Biochemist: The target is gamma-butyrobetaine dioxygenase from Planctomycetia, possibly a single domain of it: MSNVPLDLQALRELGRLHVVWNDGETDFPFVFLRRQCQCAQCVNEWTGEQILDPASVSDDISVESMDLVGSYAVRIHWSDGHNSGLFTWDRLRELSRLLES

The starting antibody Fv, with VH and VL each numbered sequentially, is: VH: EVQLVQSGAEVKKPGASVKVSCKASGYTFTSYRMHWVRQAPGQGLEWIGGIFVALGAAYYRRKFQGRVTMTADTSTSTVYMELSSLRSEDTAVYYCARGLSEMLEPDDSLGYWGQGTLVTVSS VL: DVQVTQSPSSLSASVGDRVTITCRSSQSISSRNRGNSLSWYLHKPGKAPQLLIYDISKRFSGVPDRFSGSGSGTDFTLTISSLQPEDFATYYCLQAYPGYATFGQGTKVEIK

Computed backbone of the complex, before any changes:
Amino acid sequence: MSNVPLDLQALRELGRLHVVWNDGETDFPFVFLRRQCQCAQCVNEWTGEQILDPASVSDDISVESMDLVGSYAVRIHWSDGHNSGLFTWDRLRELSRLLES
Amino acid sequence: EVQLVQSGAEVKKPGASVKVSCKASGYTFTSYRMHWVRQAPGQGLEWIGGIFVALGAAYYRRKFQGRVTMTADTSTSTVYMELSSLRSEDTAVYYCARGLSEMLEPDDSLGYWGQGTLVTVSS
Amino acid sequence: DVQVTQSPSSLSASVGDRVTITCRSSQSISSRNRGNSLSWYLHKPGKAPQLLIYDISKRFSGVPDRFSGSGSGTDFTLTISSLQPEDFATYYCLQAYPGYATFGQGTKVEIK
Repeated sequence: MSNVPLDLQALRELGRLHVVWNDGETDFPFVFLRRQCQCAQCVNEWTGEQILDPASVSDDISVESMDLVGSYAVRIHWSDGHNSGLFTWDRLRELSRLLES
Repeated sequence: EVQLVQSGAEVKKPGASVKVSCKASGYTFTSYRMHWVRQAPGQGLEWIGGIFVALGAAYYRRKFQGRVTMTADTSTSTVYMELSSLRSEDTAVYYCARGLSEMLEPDDSLGYWGQGTLVTVSS
Repeated sequence: DVQVTQSPSSLSASVGDRVTITCRSSQSISSRNRGNSLSWYLHKPGKAPQLLIYDISKRFSGVPDRFSGSGSGTDFTLTISSLQPEDFATYYCLQAYPGYATFGQGTKVEIK
């Protein structure tokens, strides 16, 4: 199984992360991704309940930088200073389906 | 300082495959995309595809899909392009070219070029 | 896929002339702002292409200031303010976008 993207770029002028898959493309609004962060500061690992207040995320949130984490994830450094969350390729694929619905 | 050194010229018969190498130096190999471009005699430049080197993930122009494979070997800082089912129309000079921007950034202008590899397909 | 059309296909000019080459892209998935990166290249027979202009209007290192780029949306222009003998070549634009890149068909600049 391979959800490894063929390309991945932060389109800051649009406020979107663009991901190219082997079978399509996804534009993730930055605000959507920031609200979907699952790190321990944003989500309770035991209960799965969201700690992050989605309304606290500014509509003009941006990506300051990104790092690849191994071969399985990207870490995003957000303009609100948040940088503790990772998005695995499997998670991004899952989120792309949620965004389509 | 950035150098891309390609393998030598090839002569192939129709139906064969060719594998061209591009050895990179002078920069962090895994930080950039690598692209392949060709020019057939009397024709313009044609983009073939690119590779997201850190992930080994390649993407190709539709007309080459199914005939081209791009790979990267991080231990030797070398990118390969293999083109199969060769025909006379594939006679061209093939170039590797590195993007200007680090991967994960949108600008993919082709700032640094290999010397080119002539591939001749003749019966 | 995005298609890129250059005009003219060829032109004849004299040393000292002002030369203008245009590049028009078709619609992409998200027009120019999908990481729209337009660059210009010079290509002479027997040599690798050379980058002249990146990011629409920025000159690459070592490129003389007679070369300039401009444009927005779908229409982009390379201008050579005073053509020199070494500028007789074929010029290409390249539109890069996520996962793909497309060259224009080229513009041959010939001595009149």

Structural biologist: All structures and effects on binding here are computed, not measured, and reflect how a prediction model judges the interface.

Biochemist: What does VH L104A do?

Structural biologist: Predicted affinity is far lower. In the starting design, our baseline, this CDR-H3 leucine rests against target L8, M66 and L68, and its backbone hydrogen-bonds to that of target A10. The alanine variant cannot be placed reliably, probably because a methyl group leaves that hydrophobic patch uncovered.

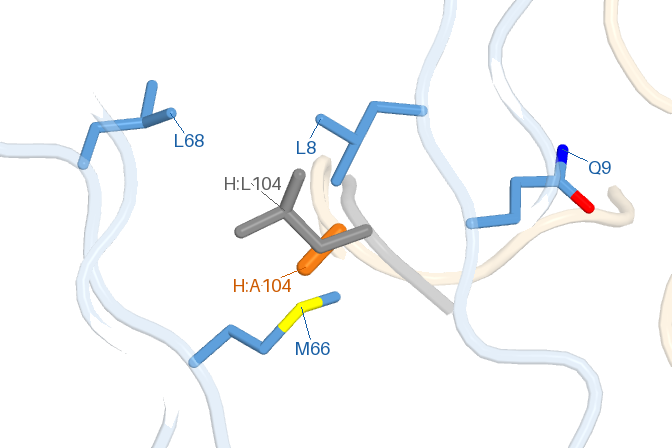
VH L104A overlaid on the baseline pose, with the old side chain gray, the new one orange, and target L8, Q9, M66 and L68 blue. The close-ups each come from a single predicted structure, whose polar contacts are dashed; the text follows the consensus of the predictions, so the two can differ.

Biochemist: And VL P98H, in CDR-L3?

Structural biologist: It scores below the baseline. Proline lies against target Q9 and H18, whereas histidine leaves the binding arrangement uncertain. The larger, polar ring may fit poorly, or the loop may need proline's rigidity.

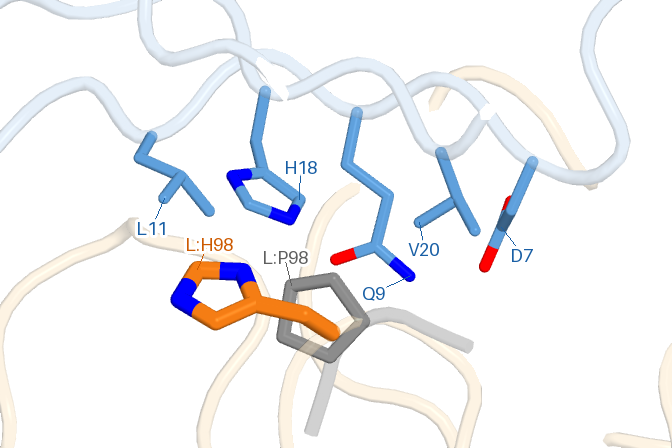
VL P98H overlaid on the baseline pose, near target D7, Q9, L11, H18 and V20.

Biochemist: How does VH P106Y fare?

Structural biologist: This substitution is expected to hurt. The CDR-H3 proline touches target L11, and with tyrosine no dependable pose emerges. A compact residue that restrains the loop may suit this spot better.

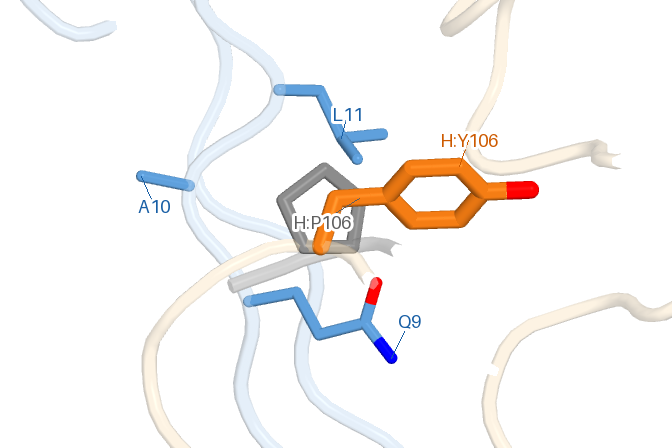
VH P106Y beside target Q9, A10 and L11.

Biochemist: What about VH Y59W, in CDR-H2?

Structural biologist: Predicted affinity is essentially unchanged, so tyrosine stays. Both rings contact target L6, and tryptophan adds a hydrogen bond to its backbone. Elsewhere, VH L55 gains target S71 while VL N33 loses target L14, so the changes may offset each other.

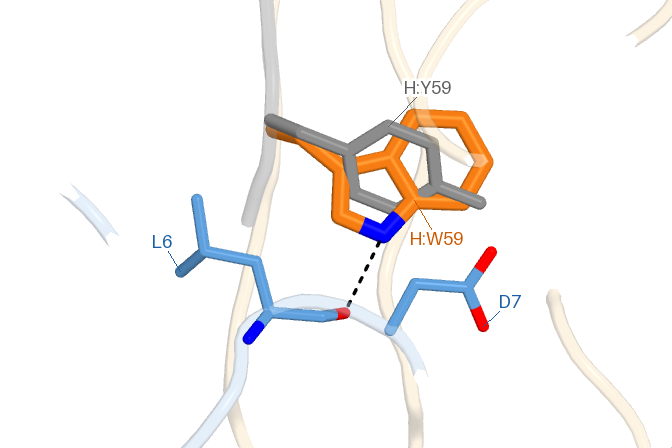
VH Y59W with target L6 and D7.

Biochemist: What happens with VH L55Q?

Structural biologist: The variant scores far below the baseline. This CDR-H2 leucine nestles among target V4, P5, L68 and W89, all largely nonpolar. Glutamine gives no trustworthy pose. It is similar in size, so the likely problem is the cost of burying a polar amide there.

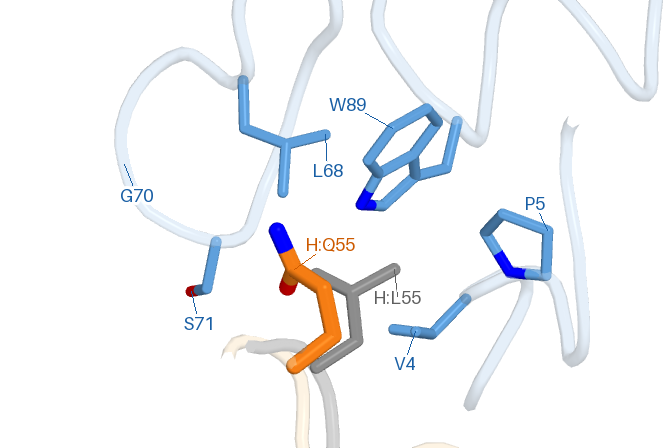
VH L55Q overlaid on the baseline pose, among target V4, P5, L68, S71 and W89.

Biochemist: And VH A58T, in the same loop?

Structural biologist: Predicted affinity is lower. Alanine only grazes target L6, and the threonine variant has no well-defined placement. So marginal a contact doesn't explain the loss.

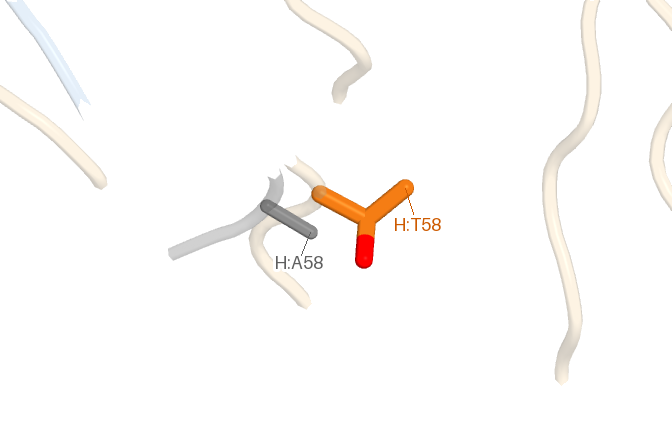
VH A58T, with no target residue near enough to draw.

Biochemist: How does VH L104F compare?

Structural biologist: It scores far above the baseline and is carried forward. Phenylalanine keeps leucine's contacts with target L8, M66 and L68 and the backbone bond to A10, while also reaching D67 and V74. The broad ring seems to fill the hydrophobic patch more completely, outweighing the contacts lost between VH L55 and target P5 and between VL N33 and target L14.

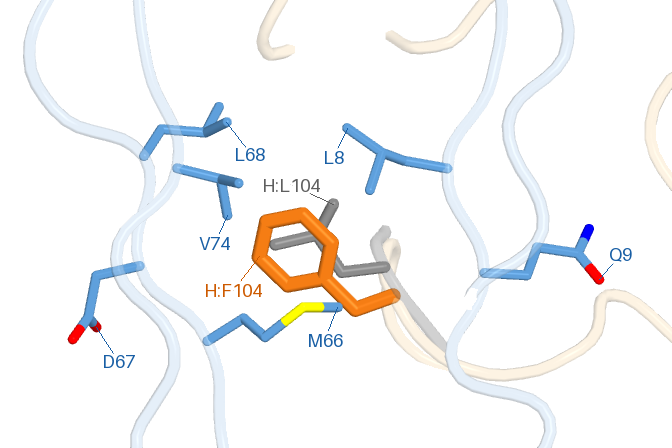
VH L104F against target L8, M66, D67, L68 and V74.

Biochemist: On that new baseline, what does VH P106W do?

Structural biologist: It is expected to hurt badly. Tryptophan touches target L11 just as proline does, so the contacts offer no explanation. Since tyrosine also loses here, I suspect that the loop depends on proline's constrained backbone or has little room for an aromatic ring.

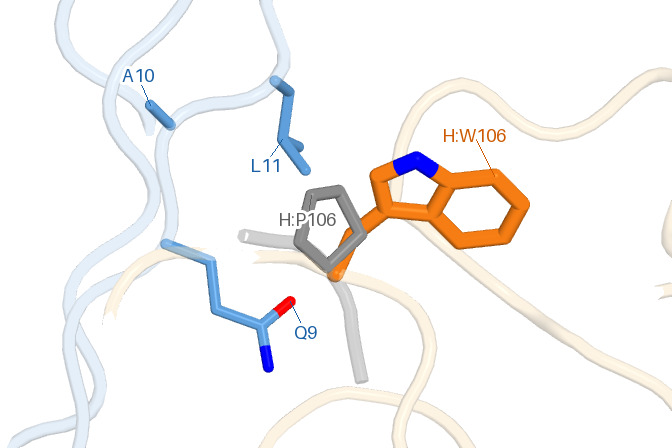
VH P106W beside target Q9, A10 and L11.

Biochemist: What about VH F104M?

Structural biologist: Predicted affinity is lower. Methionine retains target L8, M66, L68 and the A10 backbone bond, but gives up D67 and V74. VH L55 regains target P5, and VH R33 loses target Q9. A slender, flexible chain apparently covers this patch less well than the ring does.

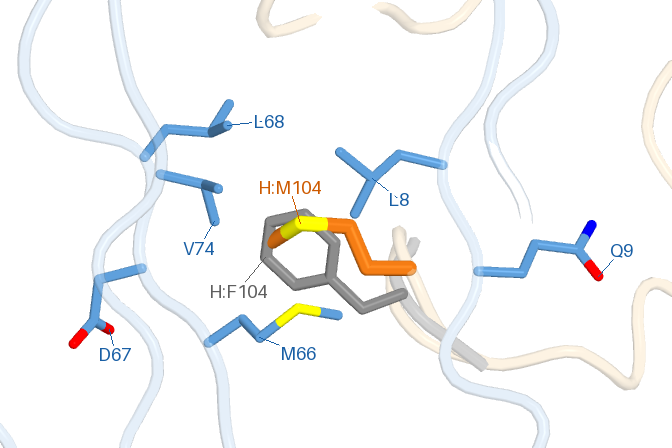
VH F104M against target L8, M66, D67, L68 and V74.

Biochemist: And VH A54F, in CDR-H2?

Structural biologist: That scores far below the baseline. Alanine just brushes target L68, while phenylalanine presses against it. Again VH L55 picks up target P5 and VH R33 loses target Q9. These shifts hardly account for so large a drop, though the ring might crowd a site that VH L55, M103 and F104 already occupy.

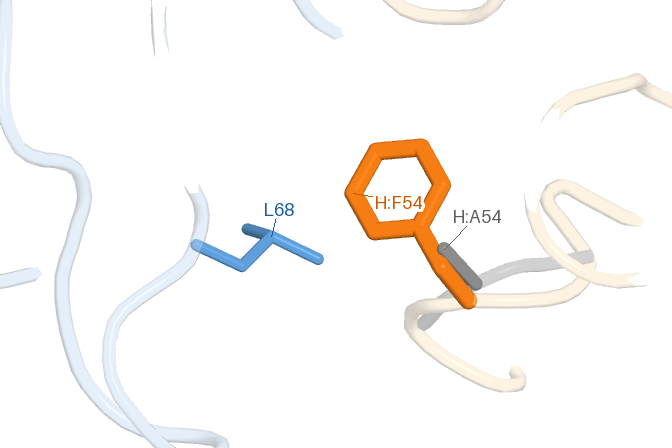
VH A54F next to target L68.

Biochemist: What is the result for VH A57W?

Structural biologist: Predicted affinity is much lower. This CDR-H2 alanine sits directly against target L6, and the tryptophan variant cannot be positioned with confidence. A space that suits a methyl group probably cannot take an indole.

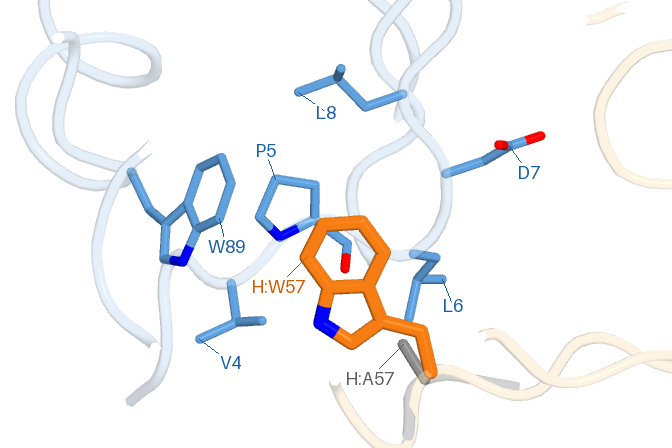
VH A57W with target V4, P5, L6, D7, L8 and W89.

Biochemist: How does VL G99M fare?

Structural biologist: It is expected to hurt. In the baseline, this CDR-L3 glycine makes only glancing contact with target D7 and V20. Methionine settles on V20, while VH R33 loses target Q9. The added packing may be too little to pay for accommodating a long, flexible side chain.

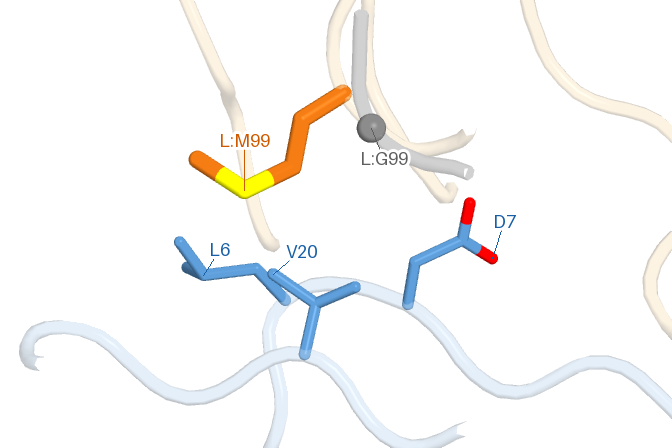
VL G99M near target L6, D7 and V20.

Biochemist: What about VH A58D?

Structural biologist: It scores below the baseline. Aspartate, like alanine, scarcely reaches target L6, and VH R33 loses target Q9. With threonine also unfavorable, the preference for alanine may arise within the antibody, but the contacts don't settle it.

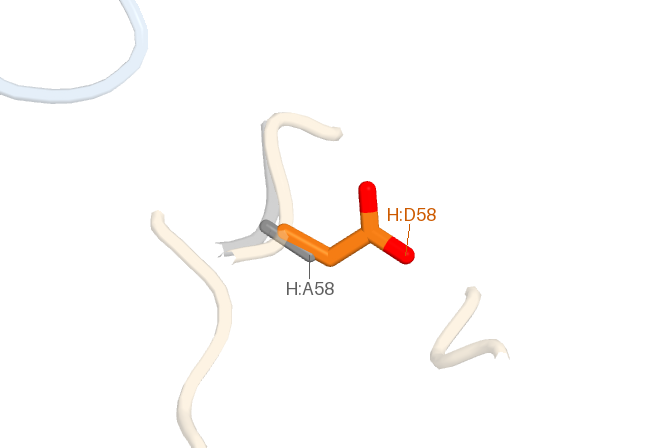
VH A58D, with no target residue within drawing range.

Biochemist: And VL G99V?

Structural biologist: Predicted affinity is higher, so it joins VH L104F in the baseline. Where glycine skims target D7 and V20, valine packs against both L6 and V20, and VL R34 gains target H18. The short, branched side chain seems to bridge those hydrophobic residues in a way methionine does not. VH R33 loses target Q9 here too, so that loss alone is a poor explanation for the earlier declines.

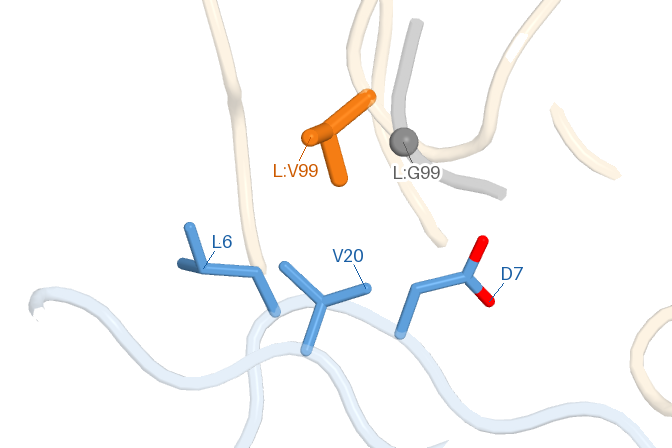
VL G99V near target L6, D7 and V20.

Biochemist: What does VH R33P do, in CDR-H1?

Structural biologist: This substitution is expected to hurt severely. Arginine forms a salt bridge with target D7, whereas proline makes no lasting contact with the target. VH F52, VH L55 and VL R34 gain target L6, V4 and L11 respectively, but that apparently fails to compensate.

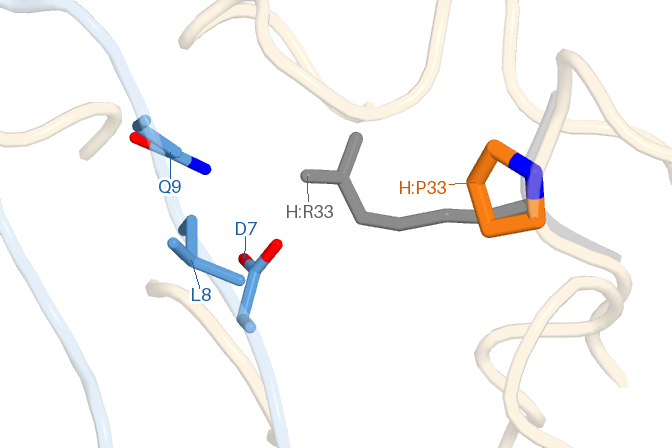
VH R33P with target D7, L8 and Q9.

Biochemist: And VH R33A?

Structural biologist: It also scores far below the baseline. The salt bridge to target D7 disappears with nothing in its place. Alanine lacks proline's backbone restrictions, which points to the missing contact as their shared problem.

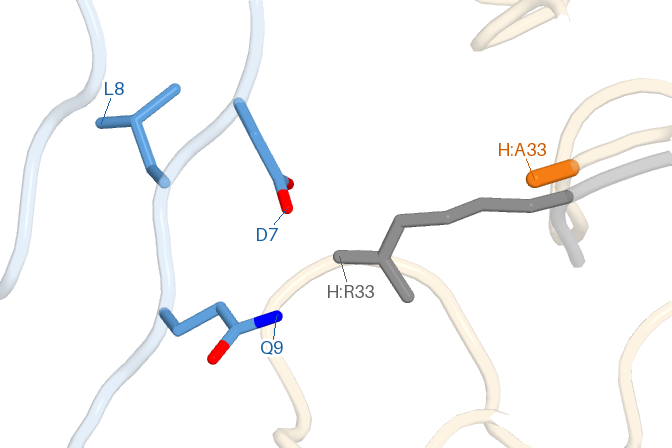
VH R33A with target D7, L8 and Q9.

Biochemist: How does VL R32N compare?

Structural biologist: It scores about level with the baseline and is not kept. This CDR-L1 arginine has no persistent target contact, and asparagine only brushes target E13. The position appears too peripheral for this swap to matter.

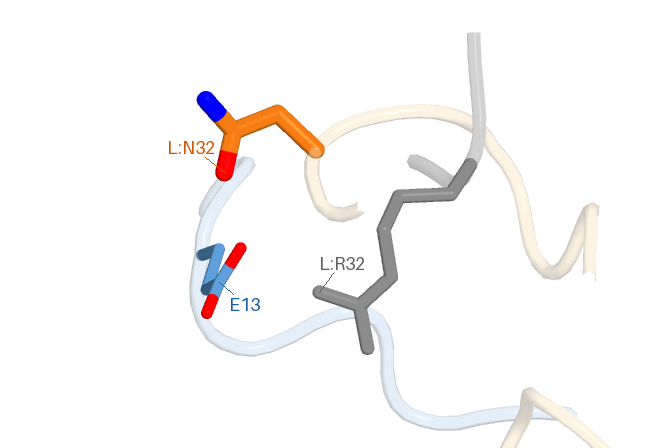
VL R32N near target E13, with the baseline binder overlaid on the variant's pose.

Biochemist: What happens with VH R33H?

Structural biologist: It is expected to help, and is carried forward. Histidine replaces the salt bridge with packing against the same target D7. Meanwhile VH F52 gains target L8, and VH L55 gains target V4 and S71. Taken with proline and alanine, this suggests that reaching D7 matters more than pairing with its charge, and the compact ring may let CDR-H2 settle more closely.

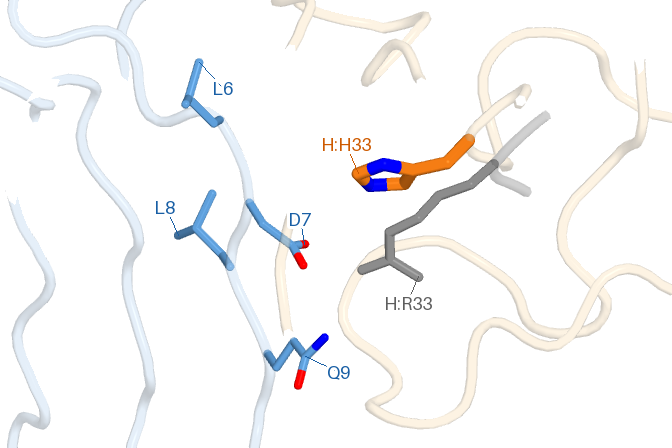
VH R33H with target L6, D7, L8 and Q9.

Biochemist: Which design ranks highest overall?

Structural biologist: VH L104F + VL G99V + VH R33H, with a confidently modelled interface and predicted affinity far higher than at the start. Its sequence is: VH: EVQLVQSGAEVKKPGASVKVSCKASGYTFTSYHMHWVRQAPGQGLEWIGGIFVALGAAYYRRKFQGRVTMTADTSTSTVYMELSSLRSEDTAVYYCARGLSEMFEPDDSLGYWGQGTLVTVSS VL: DVQVTQSPSSLSASVGDRVTITCRSSQSISSRNRGNSLSWYLHKPGKAPQLLIYDISKRFSGVPDRFSGSGSGTDFTLTISSLQPEDFATYYCLQAYPVYATFGQGTKVEIK

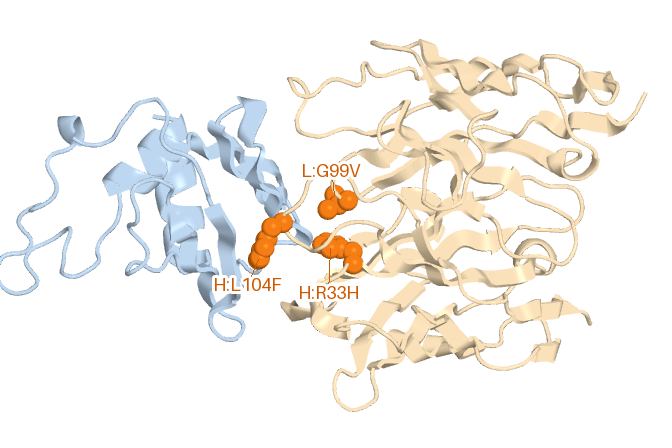
The whole final complex, with the target pale blue, the binder pale orange, and the side chains from VH L104F + VL G99V + VH R33H as orange spheres.

Biochemist: So what does this target want from a binder?

Structural biologist: The predictions favor well-fitted hydrophobic side chains along the target strands around L6 to L11 and M66 to L68. VH 104 does best as phenylalanine, covering target L8, M66 and L68 while its backbone bonds to A10. VH 55 favors nonpolar leucine against target V4, P5, L68 and W89, and VL 99 favors valine between target L6 and V20. VH 33 needs a side chain that reaches target D7, with histidine ahead of arginine, while VH 59 accepts tyrosine or tryptophan. The salt bridge from VH E105 to target R12 and the packing of VH F52 and M103 appear in both the starting and final models, though no variant tests them.

The predictions disfavor shrinking VH 104 or VH 33 to alanine, putting a polar amide at VH 55, and placing a long chain at VL 99. They also favor keeping the alanines at VH 54, 57 and 58 and the prolines at VH 106 and VL 98. Extra bulk is expected to help only where its shape matches the target surface.